Interviewer: What surface of the target does this binder cover?

Designer: A patch of strands and neighbouring loops on a DUF306 domain-containing protein from Burkholderiales. The 83-residue minibinder lays its first helix mainly along the loops and its second across the strands. All structures and binding effects here are computed rather than measured, and may be mistaken.

Interviewer: The target sequence is: MPPTPRLAWLAAPVLMALTACAMPGAPDAAPLVGSEWRLEDMGGRGVLDTVQATLAFPEAGRVAGNSSCNRFFGSYTLMQDRIALGQLGGTRMACAPAVDEQETRYLDALQKAQRLEVRGRTMLMHVQGWEKPLRFVRTKP

The starting binder is: NEELRREFRKKERVFLQGEINYYANQAELQRQLREAERAGIPGPGQPSAEQVRFMIAWHEKSNRDAQEEFPIALATFLIKLAQ

Structure prediction before any mutation:
Amino acid sequence: MPPTPRLAWLAAPVLMALTACAMPGAPDAAPLVGSEWRLEDMGGRGVLDTVQATLAFPEAGRVAGNSSCNRFFGSYTLMQDRIALGQLGGTRMACAPAVDEQETRYLDALQKAQRLEVRGRTMLMHVQGWEKPLRFVRTKP
Amino acid sequence: NEELRREFRKKERVFLQGEINYYANQAELQRQLREAERAGIPGPGQPSAEQVRFMIAWHEKSNRDAQEEFPIALATFLIKLAQ
Repeated sequence: MPPTPRLAWLAAPVLMALTACAMPGAPDAAPLVGSEWRLEDMGGRGVLDTVQATLAFPEAGRVAGNSSCNRFFGSYTLMQDRIALGQLGGTRMACAPAVDEQETRYLDALQKAQRLEVRGRTMLMHVQGWEKPLRFVRTKP
Repeated sequence: NEELRREFRKKERVFLQGEINYYANQAELQRQLREAERAGIPGPGQPSAEQVRFMIAWHEKSNRDAQEEFPIALATFLIKLAQ
């Protein structure tokens, strides 16, 4: 008579590790709608510490924020992790040259956004043609 | 306490500049609202009056939150200095 199958010991520990890996790709700890974010890094160049640039998702399909000097708003679409912003409107006042440069770069980057990724309180927004993303920290909720 | 003061002065500068920018931007948004209301139907690339009203209200709420948070930051800083 053959012995009982030896498979009972083999798979359980390995499958438990794979079960833990099944957690990646379900990042919805908090919904995007209603969230607010502060920009902390722009493609590895950092950000000015004298002003804040922000991005909020006040309603489904709407964005709003502070571009450093001005206020902006617009639409977005999101399918899984692929985001696209529509044409952004807003105010157009002038500030100090360094602030205006950051603002222009930030708004240009938002217009070229392709994917977003939420990692706890960090959001990464990947920009077409950039090696490093926009990086945000959640400020609400 | 030099690092503590430095961190607070950053928060203070951001808050004060944020208030200056808020009031200037709200004045511009009110001007855009009057233009949108006068136009009725928005032209290409122009916001509707509804969109501008939403923006005014959203940023007003955001600024109110900043105005509530900054006194707490100040109080926290003063308590830490006393320690």

Each mutant is compared with the working design, the best one so far. What does p.Asp65Glu do?

Designer: Binder Asp65, on the second helix, rests against target Lys140 and forms a salt bridge with it. The swap leaves predicted binding about the same. Glutamate keeps the bridge, though it sits near the like charge of target Glu36. Either acid seems to serve, and Asp65 stays.

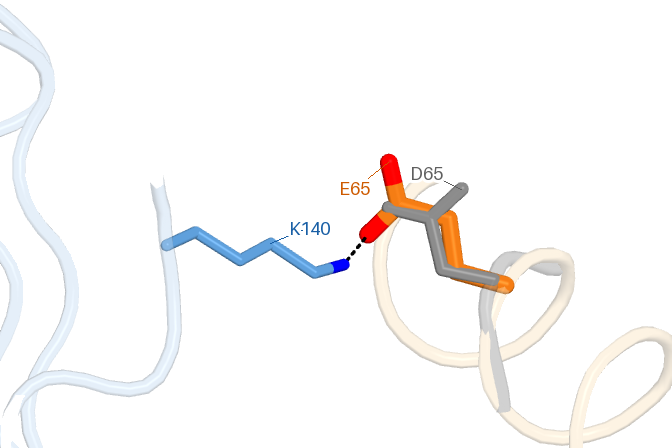
The p.Asp65Glu swap beside target Lys140, with the old side chain gray, the new one orange and target residues blue. Throughout, dashed lines are the polar contacts of just the one model drawn; the text follows the consensus of the predictions, so the two can differ.

Interviewer: And p.Val14Ile, on the first helix?

Designer: Binder Val14 lies against Thr50 and Gln52 in a target loop. The mutant comes out level in the prediction. Isoleucine keeps Gln52 but loses Thr50, so its extra carbon apparently buys nothing.

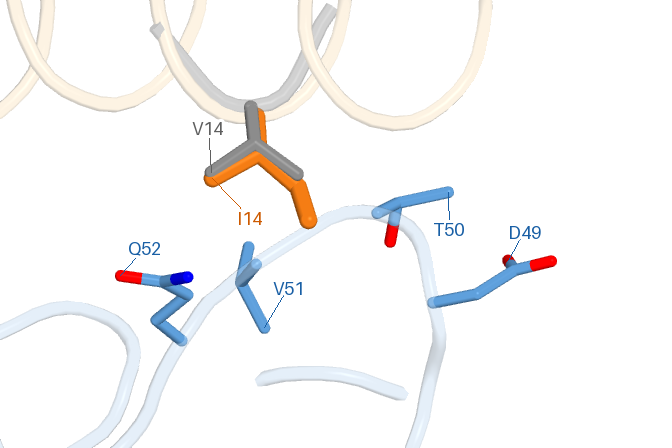
The p.Val14Ile swap with target Asp49, Thr50, Val51 and Gln52.

Interviewer: What about p.Tyr22Ile?

Designer: Binder Tyr22, in the first helix, only grazes target Arg71. The modelled interaction gets weaker. Isoleucine has no lasting target contact, binder His59 loses target Gly65, and binder Val14 trades target Thr50 for Val51. The ring may help seat the helices, but the contacts give no clear explanation.

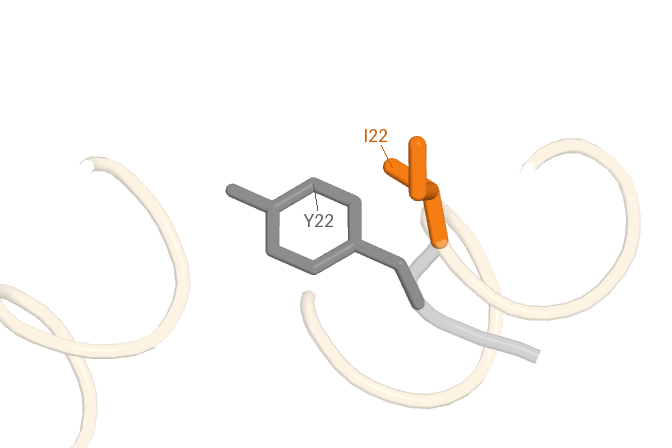
The p.Tyr22Ile swap, with the old binder overlaid on the new pose and no target residue near enough to draw.

Interviewer: How does p.Asp65Phe fare?

Designer: It removes the binder acid paired with target Lys140. Predicted binding is essentially unchanged. The ring lies against that lysine, while binder Asn21 gains hydrogen bonds to target Arg71 and the Cys69 backbone. Lysine has a long hydrocarbon stem, so packing may substitute for charge pairing.

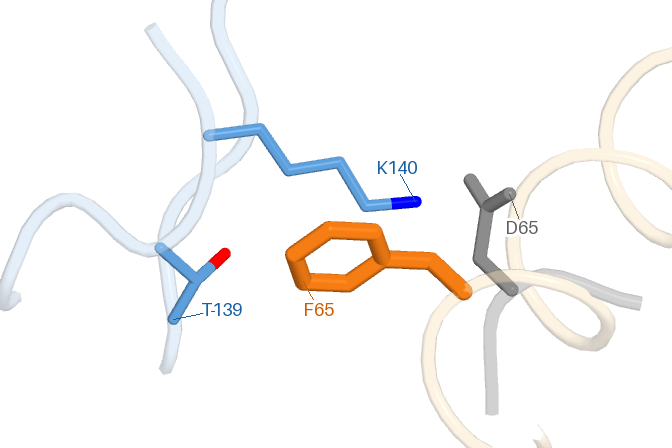
The p.Asp65Phe swap near target Thr139 and Lys140.

Interviewer: What happens with p.Phe54Arg?

Designer: Binder Phe54, on the second helix, covers target Pro58, Glu59 and Arg62. This swap is predicted to impair binding. Arginine forms a salt bridge with Glu59 but brings positive charge close to Arg62, which loses its bridge to binder Glu50. The new charge pair probably cannot replace the ring's packing.

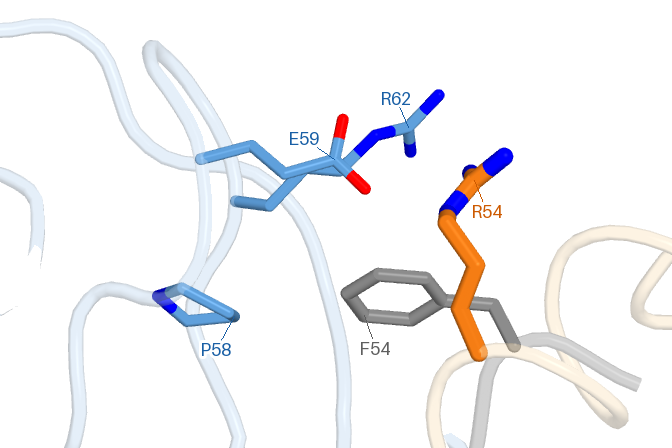
The p.Phe54Arg swap among target Pro58, Glu59 and Arg62.

Interviewer: And p.Glu50Asn?

Designer: Binder Glu50 makes that bridge to target Arg62 from the second helix. The prediction hardly moves. Asparagine finds no stable partner, while binder Asn21 gains hydrogen bonds to target Cys69 and Arg71. The bridge may be worth little, as is common where water competes for the charges.

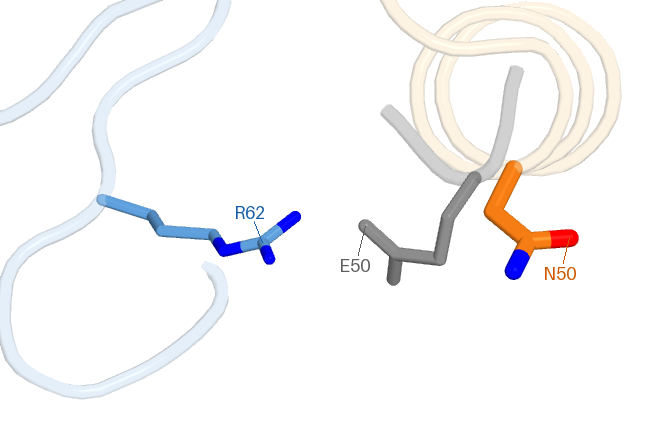
The p.Glu50Asn swap beside target Arg62.

Interviewer: What if the charge is reversed, with p.Glu50Lys?

Designer: Again the binder gives up the acid facing target Arg62, and again the modelled interaction holds steady. Lysine makes no persistent contact, and the same Asn21 bonds appear. Its flexible chain can presumably avoid the arginine. The starting sequence remains the working design.

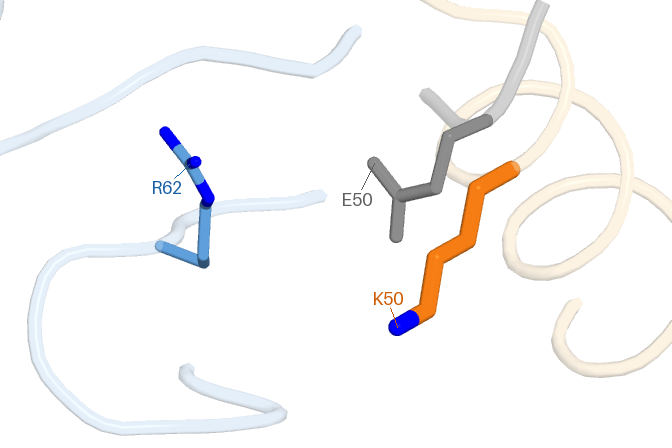
The p.Glu50Lys swap beside target Arg62.

Interviewer: What does p.Phe54His do?

Designer: It replaces the binder ring over target Pro58, Glu59 and Arg62 with a smaller, more polar one. The mutant comes out behind in the prediction. Histidine only brushes Pro58, and binder Trp58 loses its own contact with that proline. The patch seems to need a broad hydrophobic face.

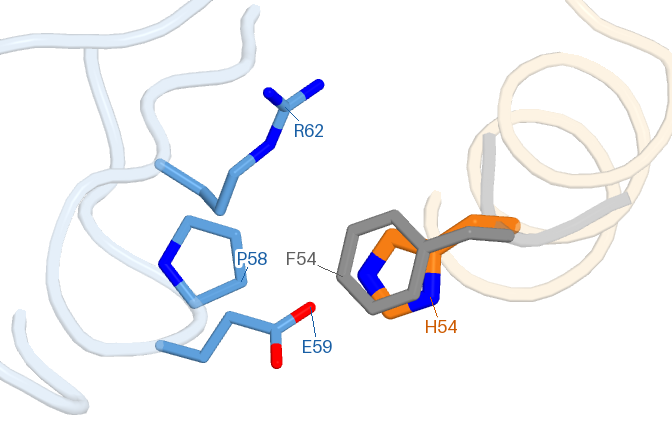
The p.Phe54His swap with target Pro58, Glu59 and Arg62.

Interviewer: How about p.Ala24Gly?

Designer: Binder Ala24, in the first helix, sets its methyl group against target Met93. The swap is predicted to improve binding and enters the working design. Glycine scarcely reaches Met93, and binder His59 loses target Gly65, so the contacts don't explain the gain. Glycine usually destabilizes a helix, but here it may leave useful room for the target loop.

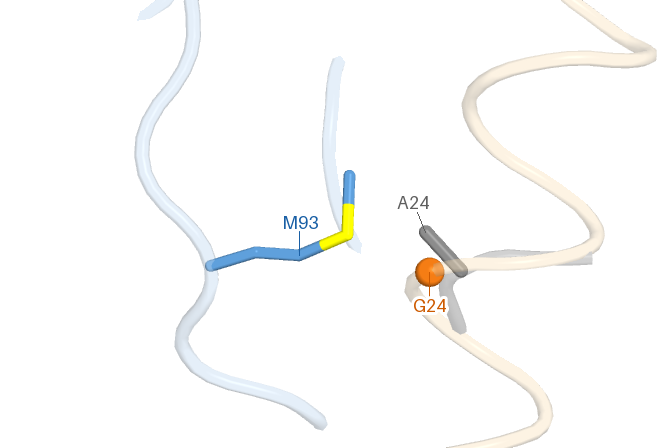
The p.Ala24Gly swap next to target Met93.

Interviewer: With Gly24 in place, what does p.His59Asn do?

Designer: Binder His59, on the second helix, leans on target Arg71 and hydrogen-bonds to it. Predicted binding stays much the same. Asparagine preserves both interactions, suggesting that a smaller polar group can do this job. His59 is retained.

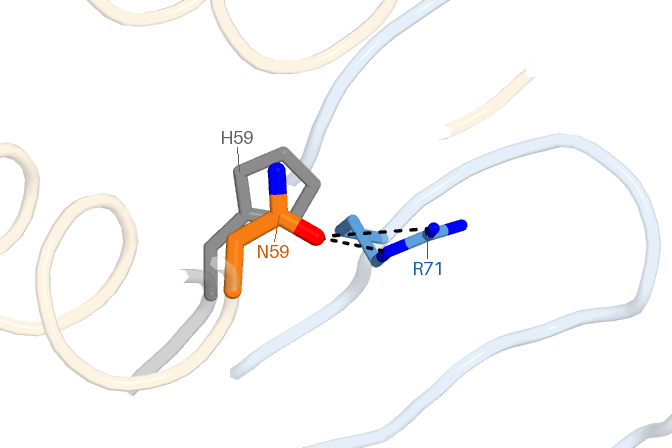
The p.His59Asn swap beside target Arg71.

Interviewer: And p.Met55Ala?

Designer: Binder Met55 stretches from the second helix over target Arg71, Phe72 and Phe73. The modelled interaction gets stronger. Alanine touches only Phe73, but binder Val14 gains target Val51, binder Trp58 meets target Glu36, and binder Glu28 hydrogen-bonds to the target's Arg92 backbone. Less bulk may let both helices settle better. The working design now carries p.Ala24Gly/p.Met55Ala.

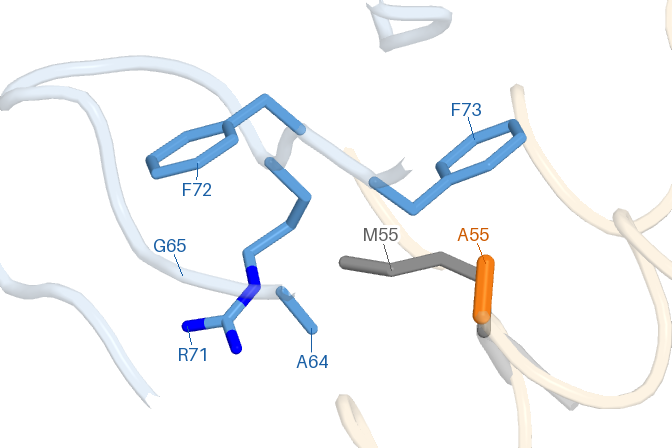
The p.Met55Ala swap with target Ala64, Gly65, Arg71, Phe72 and Phe73.

Interviewer: What comes of p.Gly24Arg?

Designer: Binder Gly24 has just a glancing contact with target Met93. In the prediction, this mutant falls behind. Arginine lies against Met93, but binder Asn21 loses that methionine, and the newly gained contacts with target Val51 and Arg92 disappear. As with alanine, a side chain here may interfere with the surrounding fit.

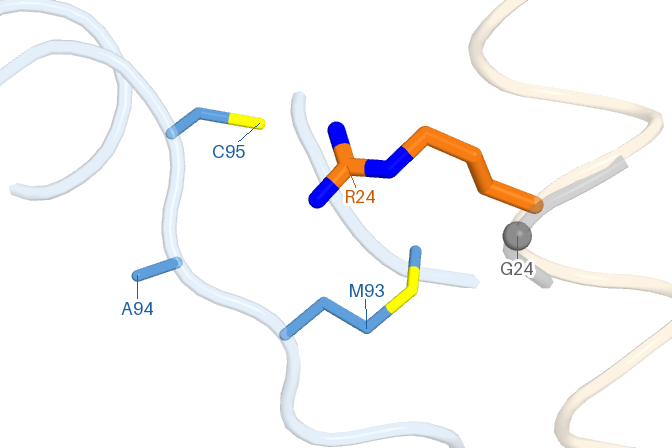
The p.Gly24Arg swap near target Met93, Ala94 and Cys95.

Interviewer: What about p.Lys10Leu?

Designer: Binder Lys10, early in the first helix, rests on target Asp49. There is no real change in predicted binding. Leucine keeps that contact, so the positive charge appears dispensable. Lys10 stays.

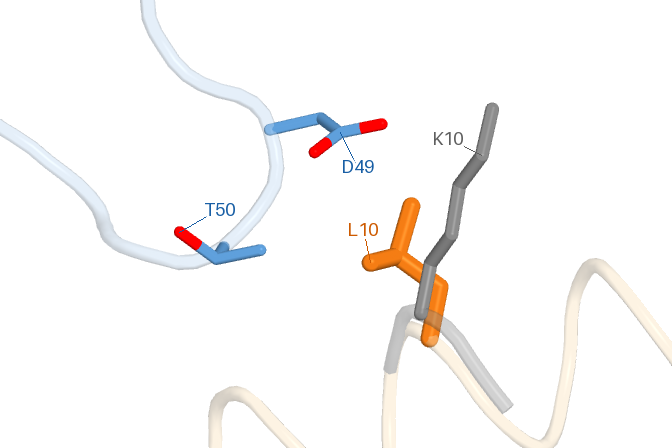
The p.Lys10Leu swap with target Asp49 and Thr50.

Interviewer: And p.Gln17Ala?

Designer: Binder Gln17, further along that helix, skims target Thr50 and Val51. Shortening it is predicted to impair binding. Alanine only brushes Thr50. Binder Asn21 and Asn25 gain hydrogen bonds, but Asn21 loses target Met93 and binder Glu28 loses target Arg92. Glutamine may help position the helix despite its light contact.

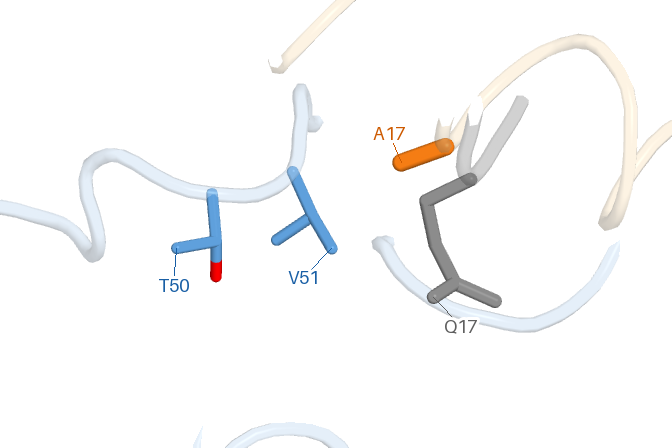
The p.Gln17Ala swap beside target Thr50 and Val51.

Interviewer: How does p.Phe54Asp fare?

Designer: In the working design, Phe54 sits on target Pro58, Arg62 and Ala64. The modelled interaction gets far weaker. Aspartate holds no contact, and the binder shifts, pulling its Val14 off target Val51 and Gln52. Together with arginine and histidine, this suggests that hydrophobic packing here anchors the whole pose.

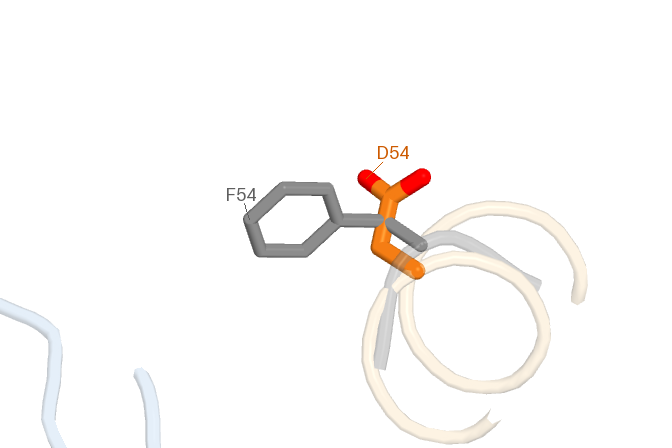
The p.Phe54Asp swap, with the old binder overlaid on the new pose and no target residue near enough to draw.

Interviewer: What does p.Leu29Ser do?

Designer: Binder Leu29, on the first helix, presses against Thr91 in a target loop. The mutant comes out far behind in the prediction. Serine touches target Arg71 and Thr91, but in a shifted pose where binder Asn21 loses target Met93 and binder Asn25 loses target Asn70. Leucine's nonpolar bulk probably keeps this helix aligned.

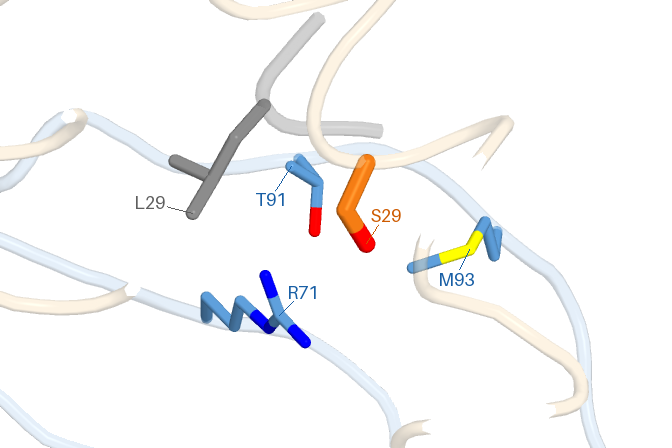
The p.Leu29Ser swap with target Arg71, Thr91 and Met93, the old binder overlaid on the new pose.

Interviewer: And p.Asp65Thr?

Designer: Binder Asp65 still pairs with target Lys140, close to the like charge of target Glu36. The swap is predicted to impair binding severely. Threonine makes no lasting contact, and binder Trp58 loses Glu36. Glutamate and phenylalanine both reach Lys140, so reach may matter more than charge, although those swaps belong to the starting design.

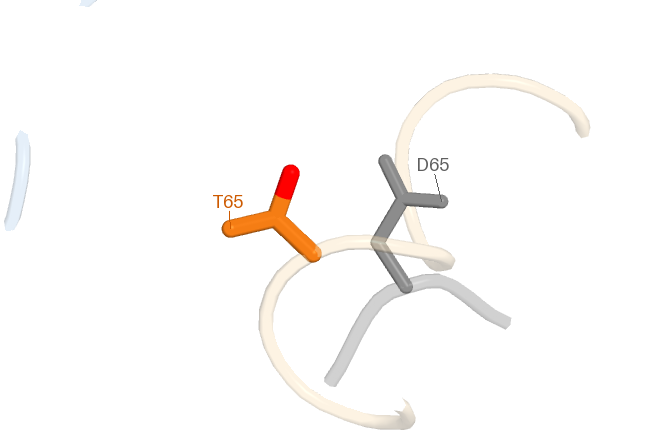
The p.Asp65Thr swap, with the old binder overlaid on the new pose and no target residue near enough to draw.

Interviewer: What happens with p.Arg13Leu?

Designer: Binder Arg13, in the first helix, lightly touches target Asp49 and Thr50. The prediction is about even. Leucine has no steady partner, which suggests a peripheral position. The working design keeps Arg13.

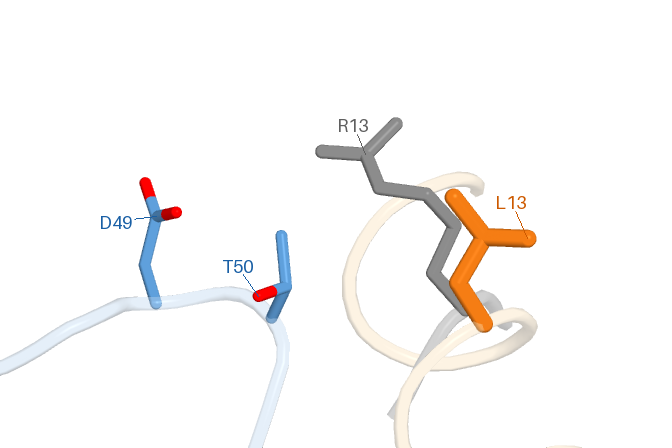
The p.Arg13Leu swap near target Asp49 and Thr50.

Interviewer: How about p.Val14Tyr?

Designer: Binder Val14 now nestles against target Thr50, Val51 and Gln52. With tyrosine, the modelled interaction gets weaker. The ring keeps Val51 and Gln52 but loses Thr50. Isoleucine also loses Thr50 in the starting design without a penalty, so tyrosine's bulk is the likelier cause.

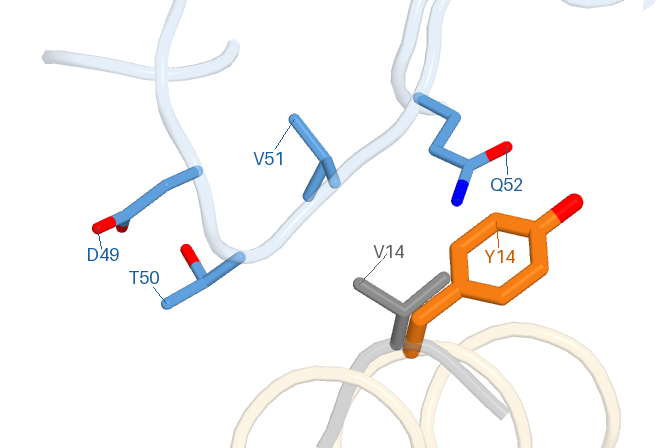
The p.Val14Tyr swap with target Asp49, Thr50, Val51 and Gln52.

Interviewer: Which design is best overall?

Designer: The one carrying p.Ala24Gly/p.Met55Ala. It comes out far ahead of the start in the prediction, with a confidently modelled interface.

Its sequence is: NEELRREFRKKERVFLQGEINYYGNQAELQRQLREAERAGIPGPGQPSAEQVRFAIAWHEKSNRDAQEEFPIALATFLIKLAQ

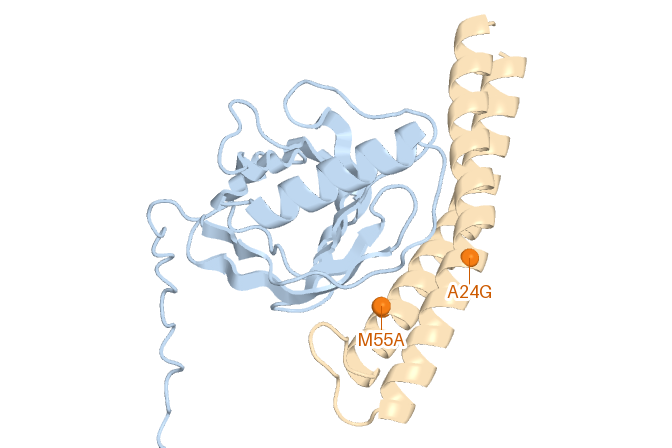
The whole final complex, with the target pale blue, the binder pale orange and p.Ala24Gly/p.Met55Ala marked as orange spheres.

Interviewer: So what does this target want from a binder?

Designer: On the binder's second helix, the predictions favor phenylalanine at 54, over target Pro58, Arg62 and Ala64, and a side chain at 65 that reaches target Lys140. At 59, histidine or asparagine can hydrogen-bond to target Arg71. On the first helix, they favor leucine at 29 against target Thr91, a compact branched hydrophobe at 14, and keeping Gln17 and Tyr22. Binder Trp58 on the strands and Asn25, hydrogen-bonded to target Cys69 and Thr91, also look central, though no swap tests them.

Small residues are favored at two binder positions, glycine at 24 and alanine at 55, while the charges at 10, 13 and 50 seem optional. The predictions argue against polar or charged replacements at 54, serine at 29, threonine at 65, and bulky side chains at 14 or 24.